# Editing a minibinder against a Clostridium beijerinckii sugar kinase

The target is a ribokinase-family sugar/nucleoside kinase from Clostridium beijerinckii.

Target sequence: MWTIDEARKTLVDIASKADIVMPGLDEADFLLGLTNKDDVADFFLNKEAKIVAVKLGPEGCYIKDKKEGVKVAGYNVSDLIQDTAGAGDGFAAGFLAGYLEKLSLNEIGQYANGVGTMATLVQGDMEGYPYYDQLMEFIGKRQGVER

Starting binder: SPSYPERIVRALAIYLRLRGGLLSEEDKEGVKKAIEILEEKLKKGEKLTPKEIEEIVKKHVKDPAFHFALHILIHQGLN

The predicted pose of the binder on its target:
């Protein structure tokens, strides 16, 4: 019933109508035949997307909207990784938090990379995902402290 | 990998842990309730559509910014 080609076209059609798209590079290569992060972002920005976050694995992410594109560095935790399952869900939640707070693209990427990375450092269903203060400590930001 | 409805429920739980403090206490409890209902339905093997997930969460959470966030999570491309 479903061919691989029909499934690909359906997924591309759905993603092409989304306001926000968060593709991985491997997914984009499979779906679009594109391997360059800026080309991937531009493909969706030329459709319906207002903002695209291209996930780059350990390299972090590339976030682009209609005005600018920003590469946001990942966190070097290769020796500490316990389980990569759920990293994408963490990325999405961190991205969403930054986006709703109307942060800069760089800060959105830091939230997304941070939550996604912290998810990989602990075995378990929810144990790796941070509370806000833990995320701020991990990404090197401080809460507004008197001084 | 988890089914699409399970991923949405997971993302809501992650968001609540991360920024639940920005929600009113009423809406924070609303998100927790919605997650509980969705988890019970999934545990029973019920298939949930994006529309059903959205309806359950909107019934318990009133914050419009959170509704917008939920819409994005449910309807983002490349699930």
């Amino acid at each position: 019933m479903w061919t691989i080609d029909e499934a690909r076209k359906t997924l591309v059609d759905i993603a092409s109508k989304a306001d926000i798209v968060m593709p991985g590079l491997d997914e984009a290569d499979f779906l679009l035949g594109l391997t360059n992060k800026d080309d991937v972002a531009d493909f969706f920005l030329n459709k319906e997307a207002k903002i695209v976050a291209v996930k780059l694995g350990p390299e972090g992410c590339y976030i682009k909207d209609k005005k600018e594109g920003v590469k946001v560095a990942g966190y070097n935790v290769s020796d500490l990784i316990q389980d990569t399952a759920g990293a994408g869900d963490g990325f999405a939640a961190g991205f969403l938090a930054g986006y709703l707070e109307k942060l800069s693209l760089n800060e959105i990427g830091q939230y997304a990379n941070g939550v996604g990375t912290m998810a990989t450092l602990v075995q378990g269903d929810m144990e790796g995902y941070p509370y806000y203060d833990q995320l701020m400590e991990f990404i090197g930001k401080r809460q507004g402290v008197e001084r | 990998s988890p089914s699409y409805p399970e991923r949405i429920v997971r993302a809501l739980a992650i968001y609540l842990r991360l920024r639940g403090g920005l929600l009113s206490e009423e809406d924070k409890e609303g998100v927790k309730k919605a997650i509980e209902i969705l988890e019970e339905k999934l545990k029973k093997g019920e298939k949930l559509t994006p529309k059903e997930i959205e309806e359950i969460v909107k019934k318990h959470v009133k914050d419009p910014a959170f509704h917008f966030a939920l819409h994005i999570l449910i309807h983002q491309g490349l699930n």

Every structure here is computed, and every effect rests on a model's assessment of the interface rather than on a measurement.

## Binder position 65 and the first helix

After I56T/A65D, the first round, the binder shows a large predicted gain in affinity over the starting design. Binder position 56 has no steady target contact either way. In the fourth helix, A65 only grazes target L100, while the longer D65 rests against it. Binder R17 also gains a hydrogen bond to the backbone of target M126. Neither edit can take sole credit, and both carry forward.

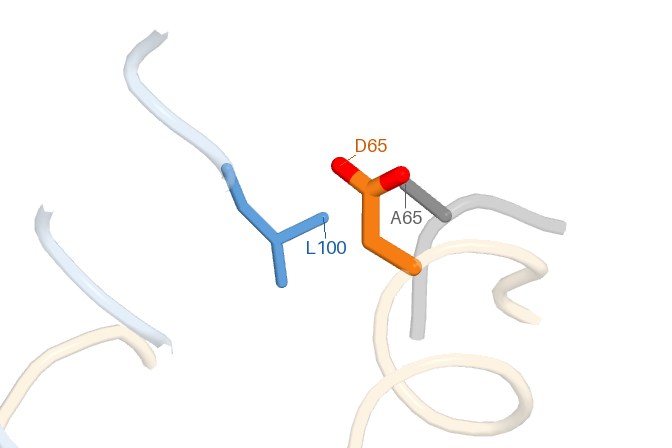
A65D beside target L100, with the old side chain gray, the new one orange and target residues blue. Only one of the repeated predictions is pictured each time, with dashes for its possible hydrogen bonds; the text counts only contacts that most of the models share.

The outcome of R17P/R19K is a large predicted loss of binding. In the first helix, binder R17 hydrogen-bonds to the backbone of target M126 and Y129 and lies against them, P130 and Y131. Proline keeps only Y131 and may distort the helix. K19 trades contact with target A97 for a salt bridge to E101, apparently too little compensation.

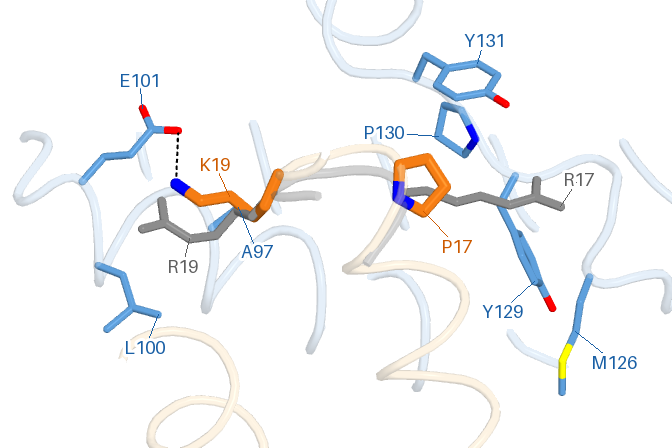
R17P/R19K with target A97, L100, E101, M126, Y129, P130 and Y131.

R17K alone is neutral for predicted affinity, so arginine stays. Lysine preserves the backbone hydrogen bonds and the packing against target Y129, P130 and Y131. Another long, positively charged donor seems able to do the job.

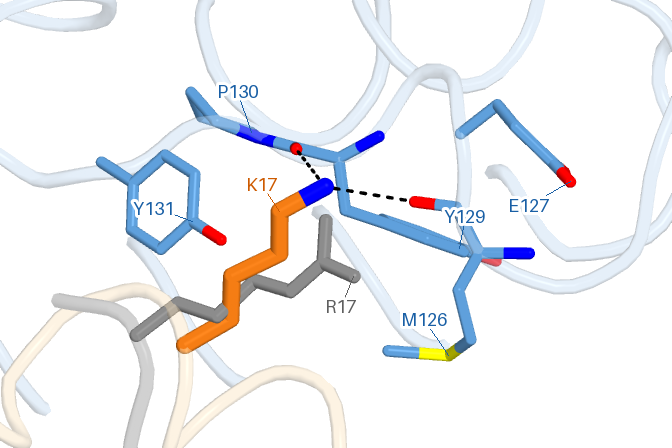
R17K with target M126, E127, Y129, P130 and Y131.

Summary for Y15I/R17S: a large predicted setback. Binder Y15 covers target L96 and L100, whereas the smaller isoleucine touches A93 instead. Serine at 17 loses the backbone hydrogen bonds and retains only target Y131. Both replacements probably lack reach.

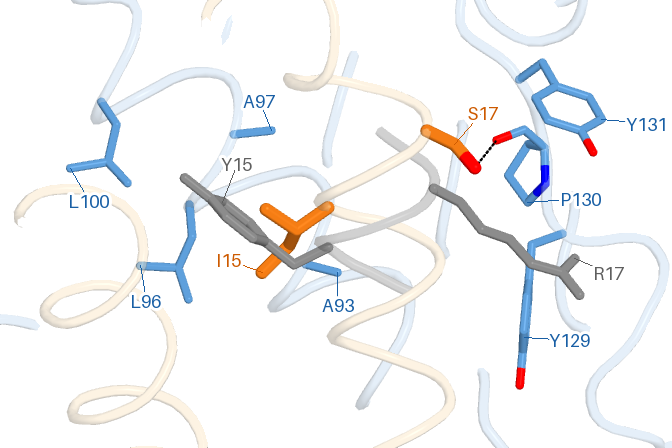
Y15I/R17S with target A93, L96, A97, L100, Y129, P130 and Y131.

When R17H/D65E is modeled, the complex is destabilized. Histidine keeps the backbone hydrogen bonds but exchanges target P130 for E127, and E65 still meets target L100. Histidine's shorter reach or weaker charge may matter, though the glutamate could also be responsible.

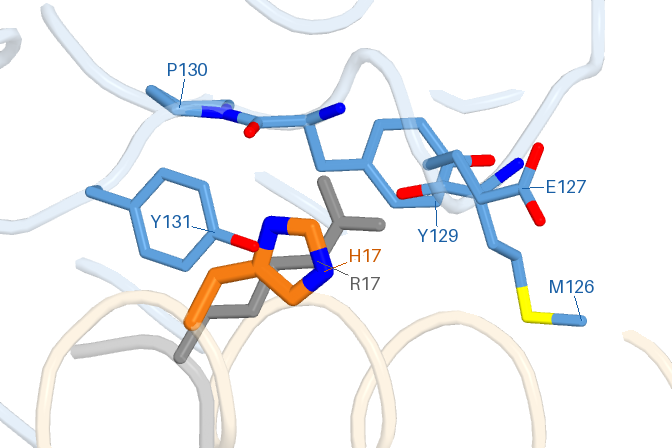
R17H with target M126, E127, Y129, P130 and Y131.

## The fourth helix and the tail

After G77E, the binder is predicted to match the running best in affinity. Glycine in the binder's tail loop only brushes target L11, I14 and A15. Glutamate settles against target I14 without evident benefit and is not kept.

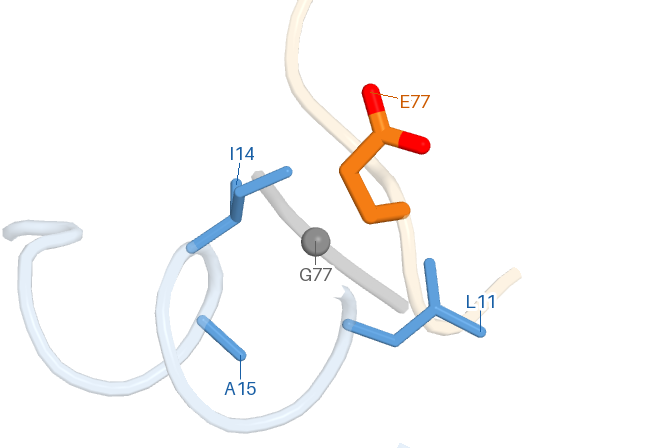
G77E with target L11, I14 and A15.

The outcome of L73V is a large loss of computed binding. Both side chains touch target L96, but valine is shorter and less suited to a helix. Binder Y15 also loses its contact with that leucine, suggesting that L73 helps both helices fit around it.

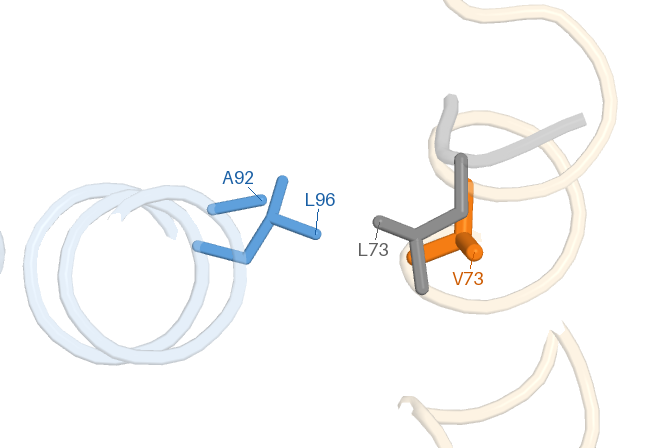
L73V with target A92 and L96.

The A69N substitution sharply reduces predicted affinity, and the model can no longer place the binder reliably. Binder A69 sits just within reach of target L96 and L100. A larger, polar amide may fit poorly beside these leucines.

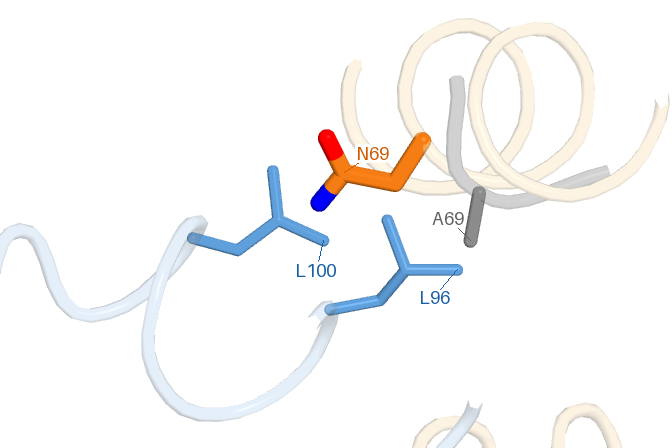
A69N laid onto the earlier design's pose, with target L96 and L100.

Summary for L22K/D65A: a large setback in the model. Binder position 22 makes no steady target contact with either side chain, while alanine at 65 again scarcely reaches target L100. That fits a useful role for D65, although the accompanying lysine prevents a clean test.

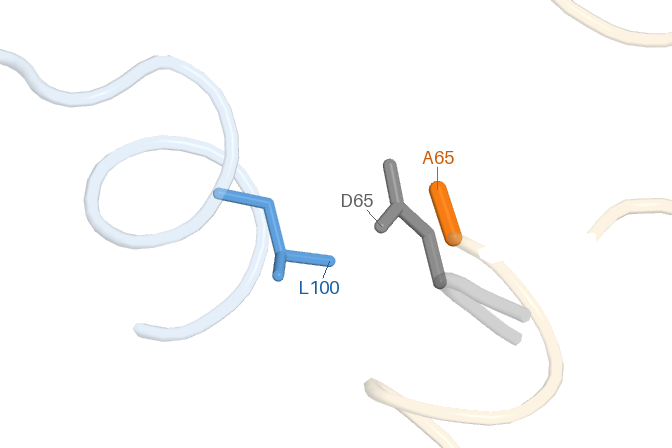
D65A beside target L100.

## Along the first helix

When R10W/L18R is modeled, the complex is strongly destabilized and has no dependable pose. Binder R10 had formed a salt bridge with target D89 and leaned on Y129, while binder L18 nestled among target A93, A97, V115 and P130. Removing a charge pair and putting a charge into a greasy pocket are both plausible causes.

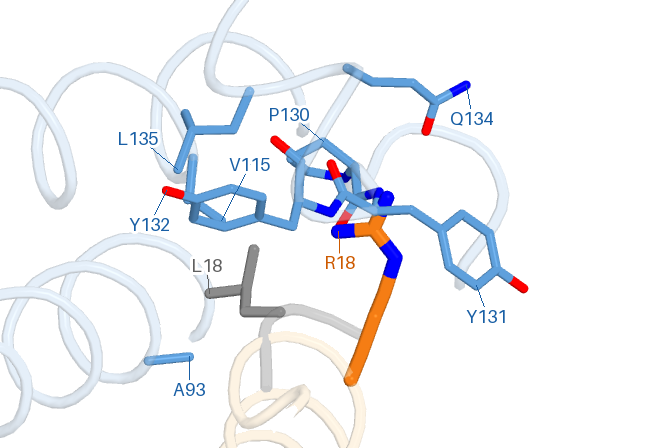
L18R laid onto the earlier design's pose, with target A93, V115, P130, Y131, Y132, Q134 and L135.

After R10T/A69G, predicted affinity falls far below the running best. Threonine gives up target D89 and Y129 and only skims M126. Glycine at 69 remains marginally in touch with target L96 and L100, but may loosen the binder's fourth helix.

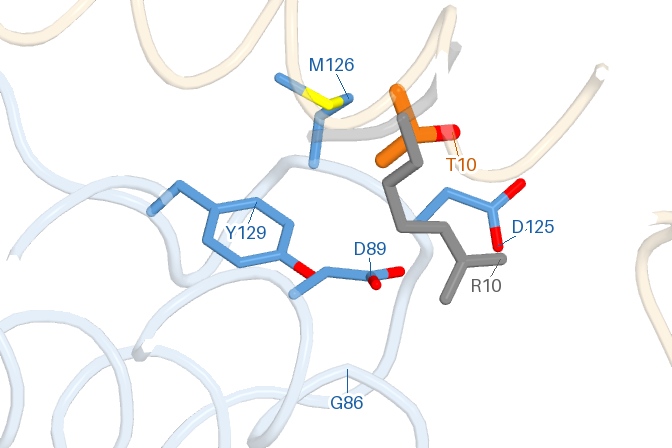
R10T with target G86, D89, D125, M126 and Y129.

The outcome of R19F is a large predicted loss of binding, with no trustworthy placement of the binder. R19 rests on target A97 and, in some models, pairs with E101. A rigid, uncharged ring may not suit that spot, but the uncertain pose leaves the cause open.

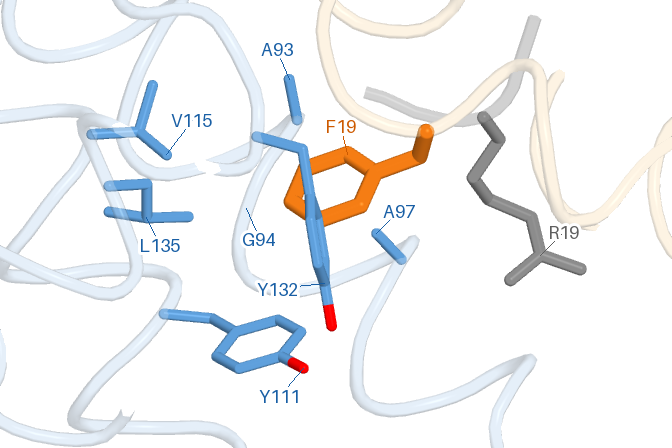
R19F with target A93, G94, A97, Y111, V115, Y132 and L135.

## Around the binder's second helix

The Y4F/E36K pair enhances predicted affinity and joins the running best. Neither binder position, 4 in the first helix or 36 in the second, touches the target steadily before or after. The contacts do not explain this result.

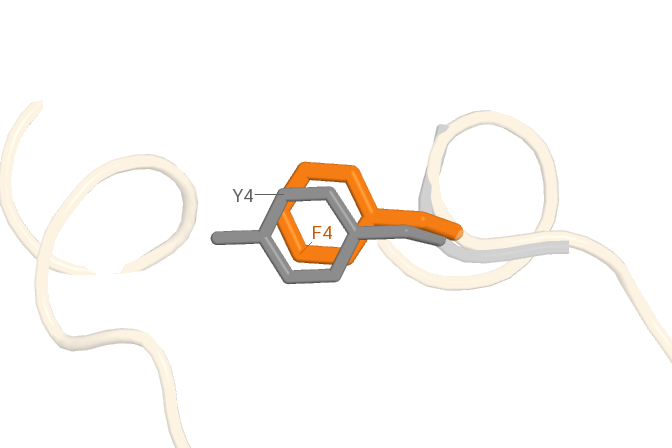
Y4F, with no target residue close enough to draw.

Summary for V31A: a predicted improvement, also carried forward. This second-helix position has no steady target contact with either residue. Elsewhere, binder A11 now meets target D89, binder L18 reaches target L135, and binder R19 pairs with target E101. Alanine favors helices and may subtly adjust the binder's fold.

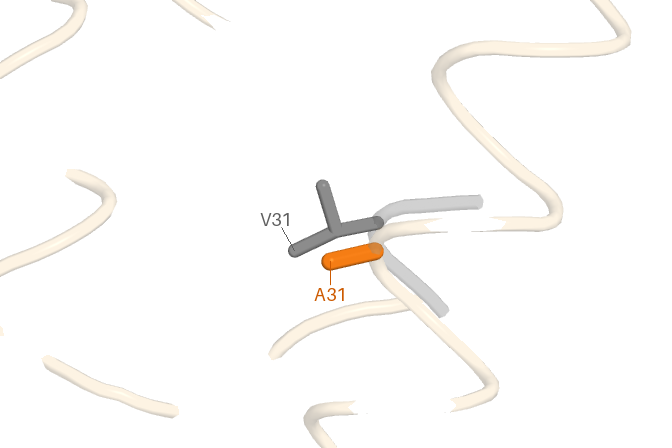
V31A, with no target residue close enough to draw.

## The first helix and the tail

When R17F/L78A is modeled, the complex is greatly destabilized. Phenylalanine cannot supply arginine's side-chain hydrogen bonds and touches only target Y131. In the binder's tail, L78 spans target A15, V21, P23, E27 and L31, while alanine just grazes L11 and E27. Both sites lose contact, so the blame cannot be divided.

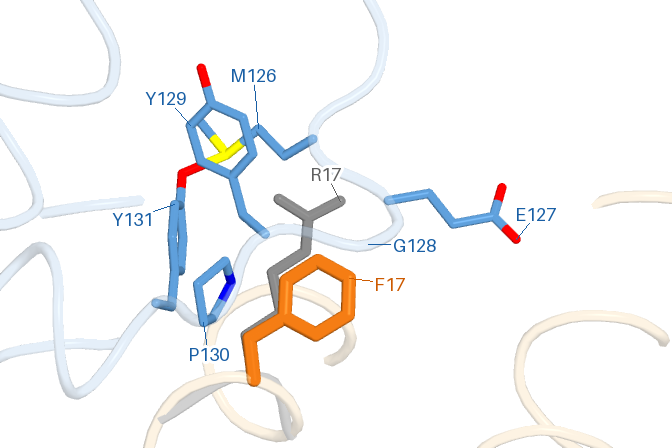
R17F with target M126, E127, G128, Y129, P130 and Y131.

After R10K/L78I, the binder shows predicted parity with the running best, which stays unchanged. R10 now lies against target D89 and Y129. Lysine instead forms a salt bridge with D125 and hydrogen bonds to Y129 and the D125 backbone. Isoleucine at 78 retains target A15, P23 and L31. Both may be adequate substitutes, or their effects may cancel.

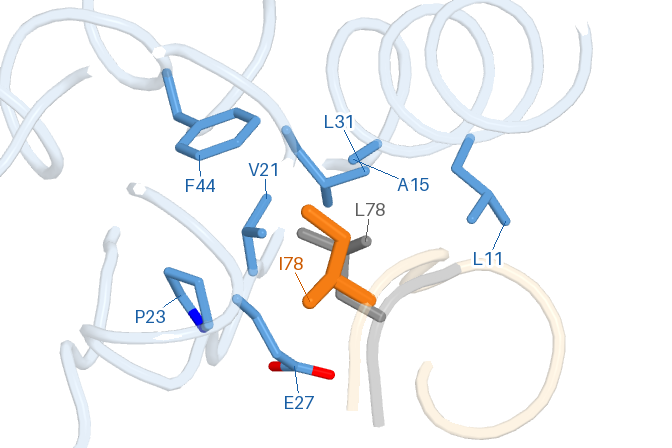
L78I with target L11, A15, V21, P23, E27, L31 and F44.

The outcome of R17L/R19K is a loss of modeled binding. Leucine touches target M126 and Y131 but gives up the backbone hydrogen bonds. K19 keeps target A97 and the E101 salt bridge, while leaving L100 and the like-charged R147. Position 17 seems the likelier cause.

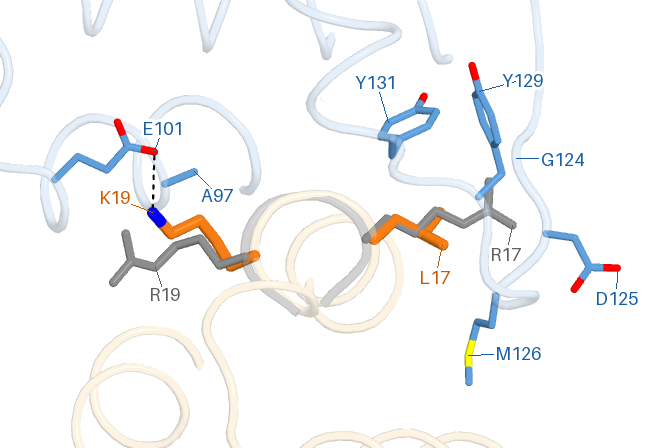
R17L/R19K with target A97, E101, G124, D125, M126, Y129 and Y131.

The A11D/R17L pair greatly reduces predicted affinity. L17 again lacks the hydrogen bonds, this time touching only target Y129. Binder A11 sat against target D89, so aspartate brings like charges together, despite a new hydrogen bond to the backbone of target G90. Binder R7 also loses its salt bridge to D89. Repulsion may explain why this round fares worse than the previous one.

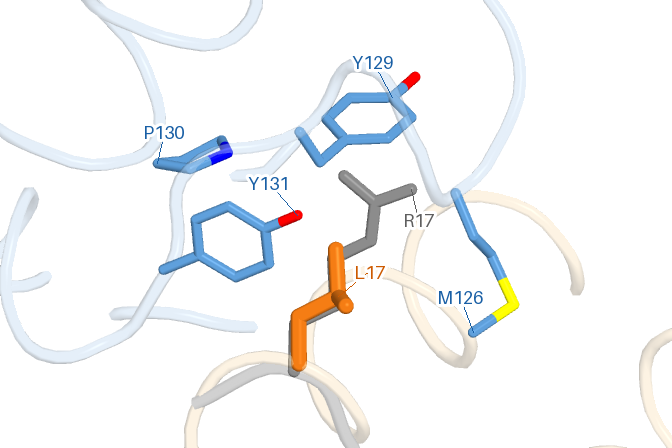
R17L with target M126, Y129, P130 and Y131.

## The full interface

The best design overall carries Y4F/V31A/E36K/I56T/A65D. Its modeled interface is confident, and it is predicted to bind far better than the starting design.

Final binder: SPSFPERIVRALAIYLRLRGGLLSEEDKEGAKKAIKILEEKLKKGEKLTPKEIEETVKKHVKDPDFHFALHILIHQGLN

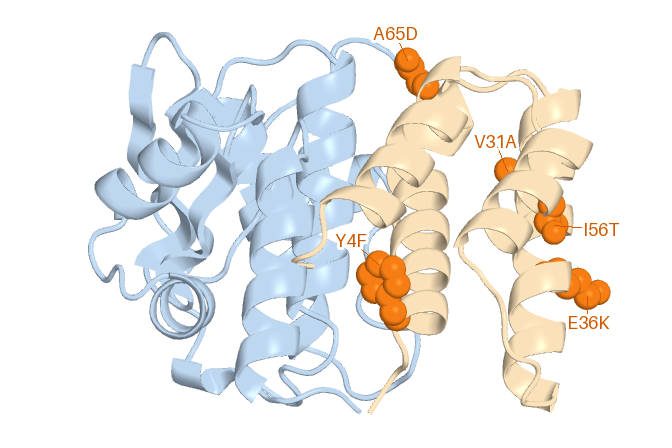
The final complex, with the target pale blue, the binder pale orange and side chains that differ from the start as orange spheres.

Near target D89 and D125, the predictions favor positive charges at binder positions 7 and 10, with a small, uncharged residue at 11. Position 17 does well with arginine or lysine, which reach the backbone of target M126 and Y129. Every other replacement there fares worse, though always alongside a second edit.

The target's hydrophobic surface around A93, L96, A97 and L100 is covered by binder I14, Y15, L18, F68, I72 and L73. The models favor keeping that bulk, with alanine at 69, aspartate at 65 and arginine at 19 near target E101. In the tail, leucine or perhaps isoleucine at 78 suits the patch around target A15, P23 and L31.

The clearest edits to avoid are valine at 73, asparagine at 69 and phenylalanine at 19, each a large predicted loss on its own. Paired edits also argue against an acid at 11, a charge at 18, and shrinking 15 or 78. Positions away from the target deserve attention too, since most of the retained edits make no steady contact with it.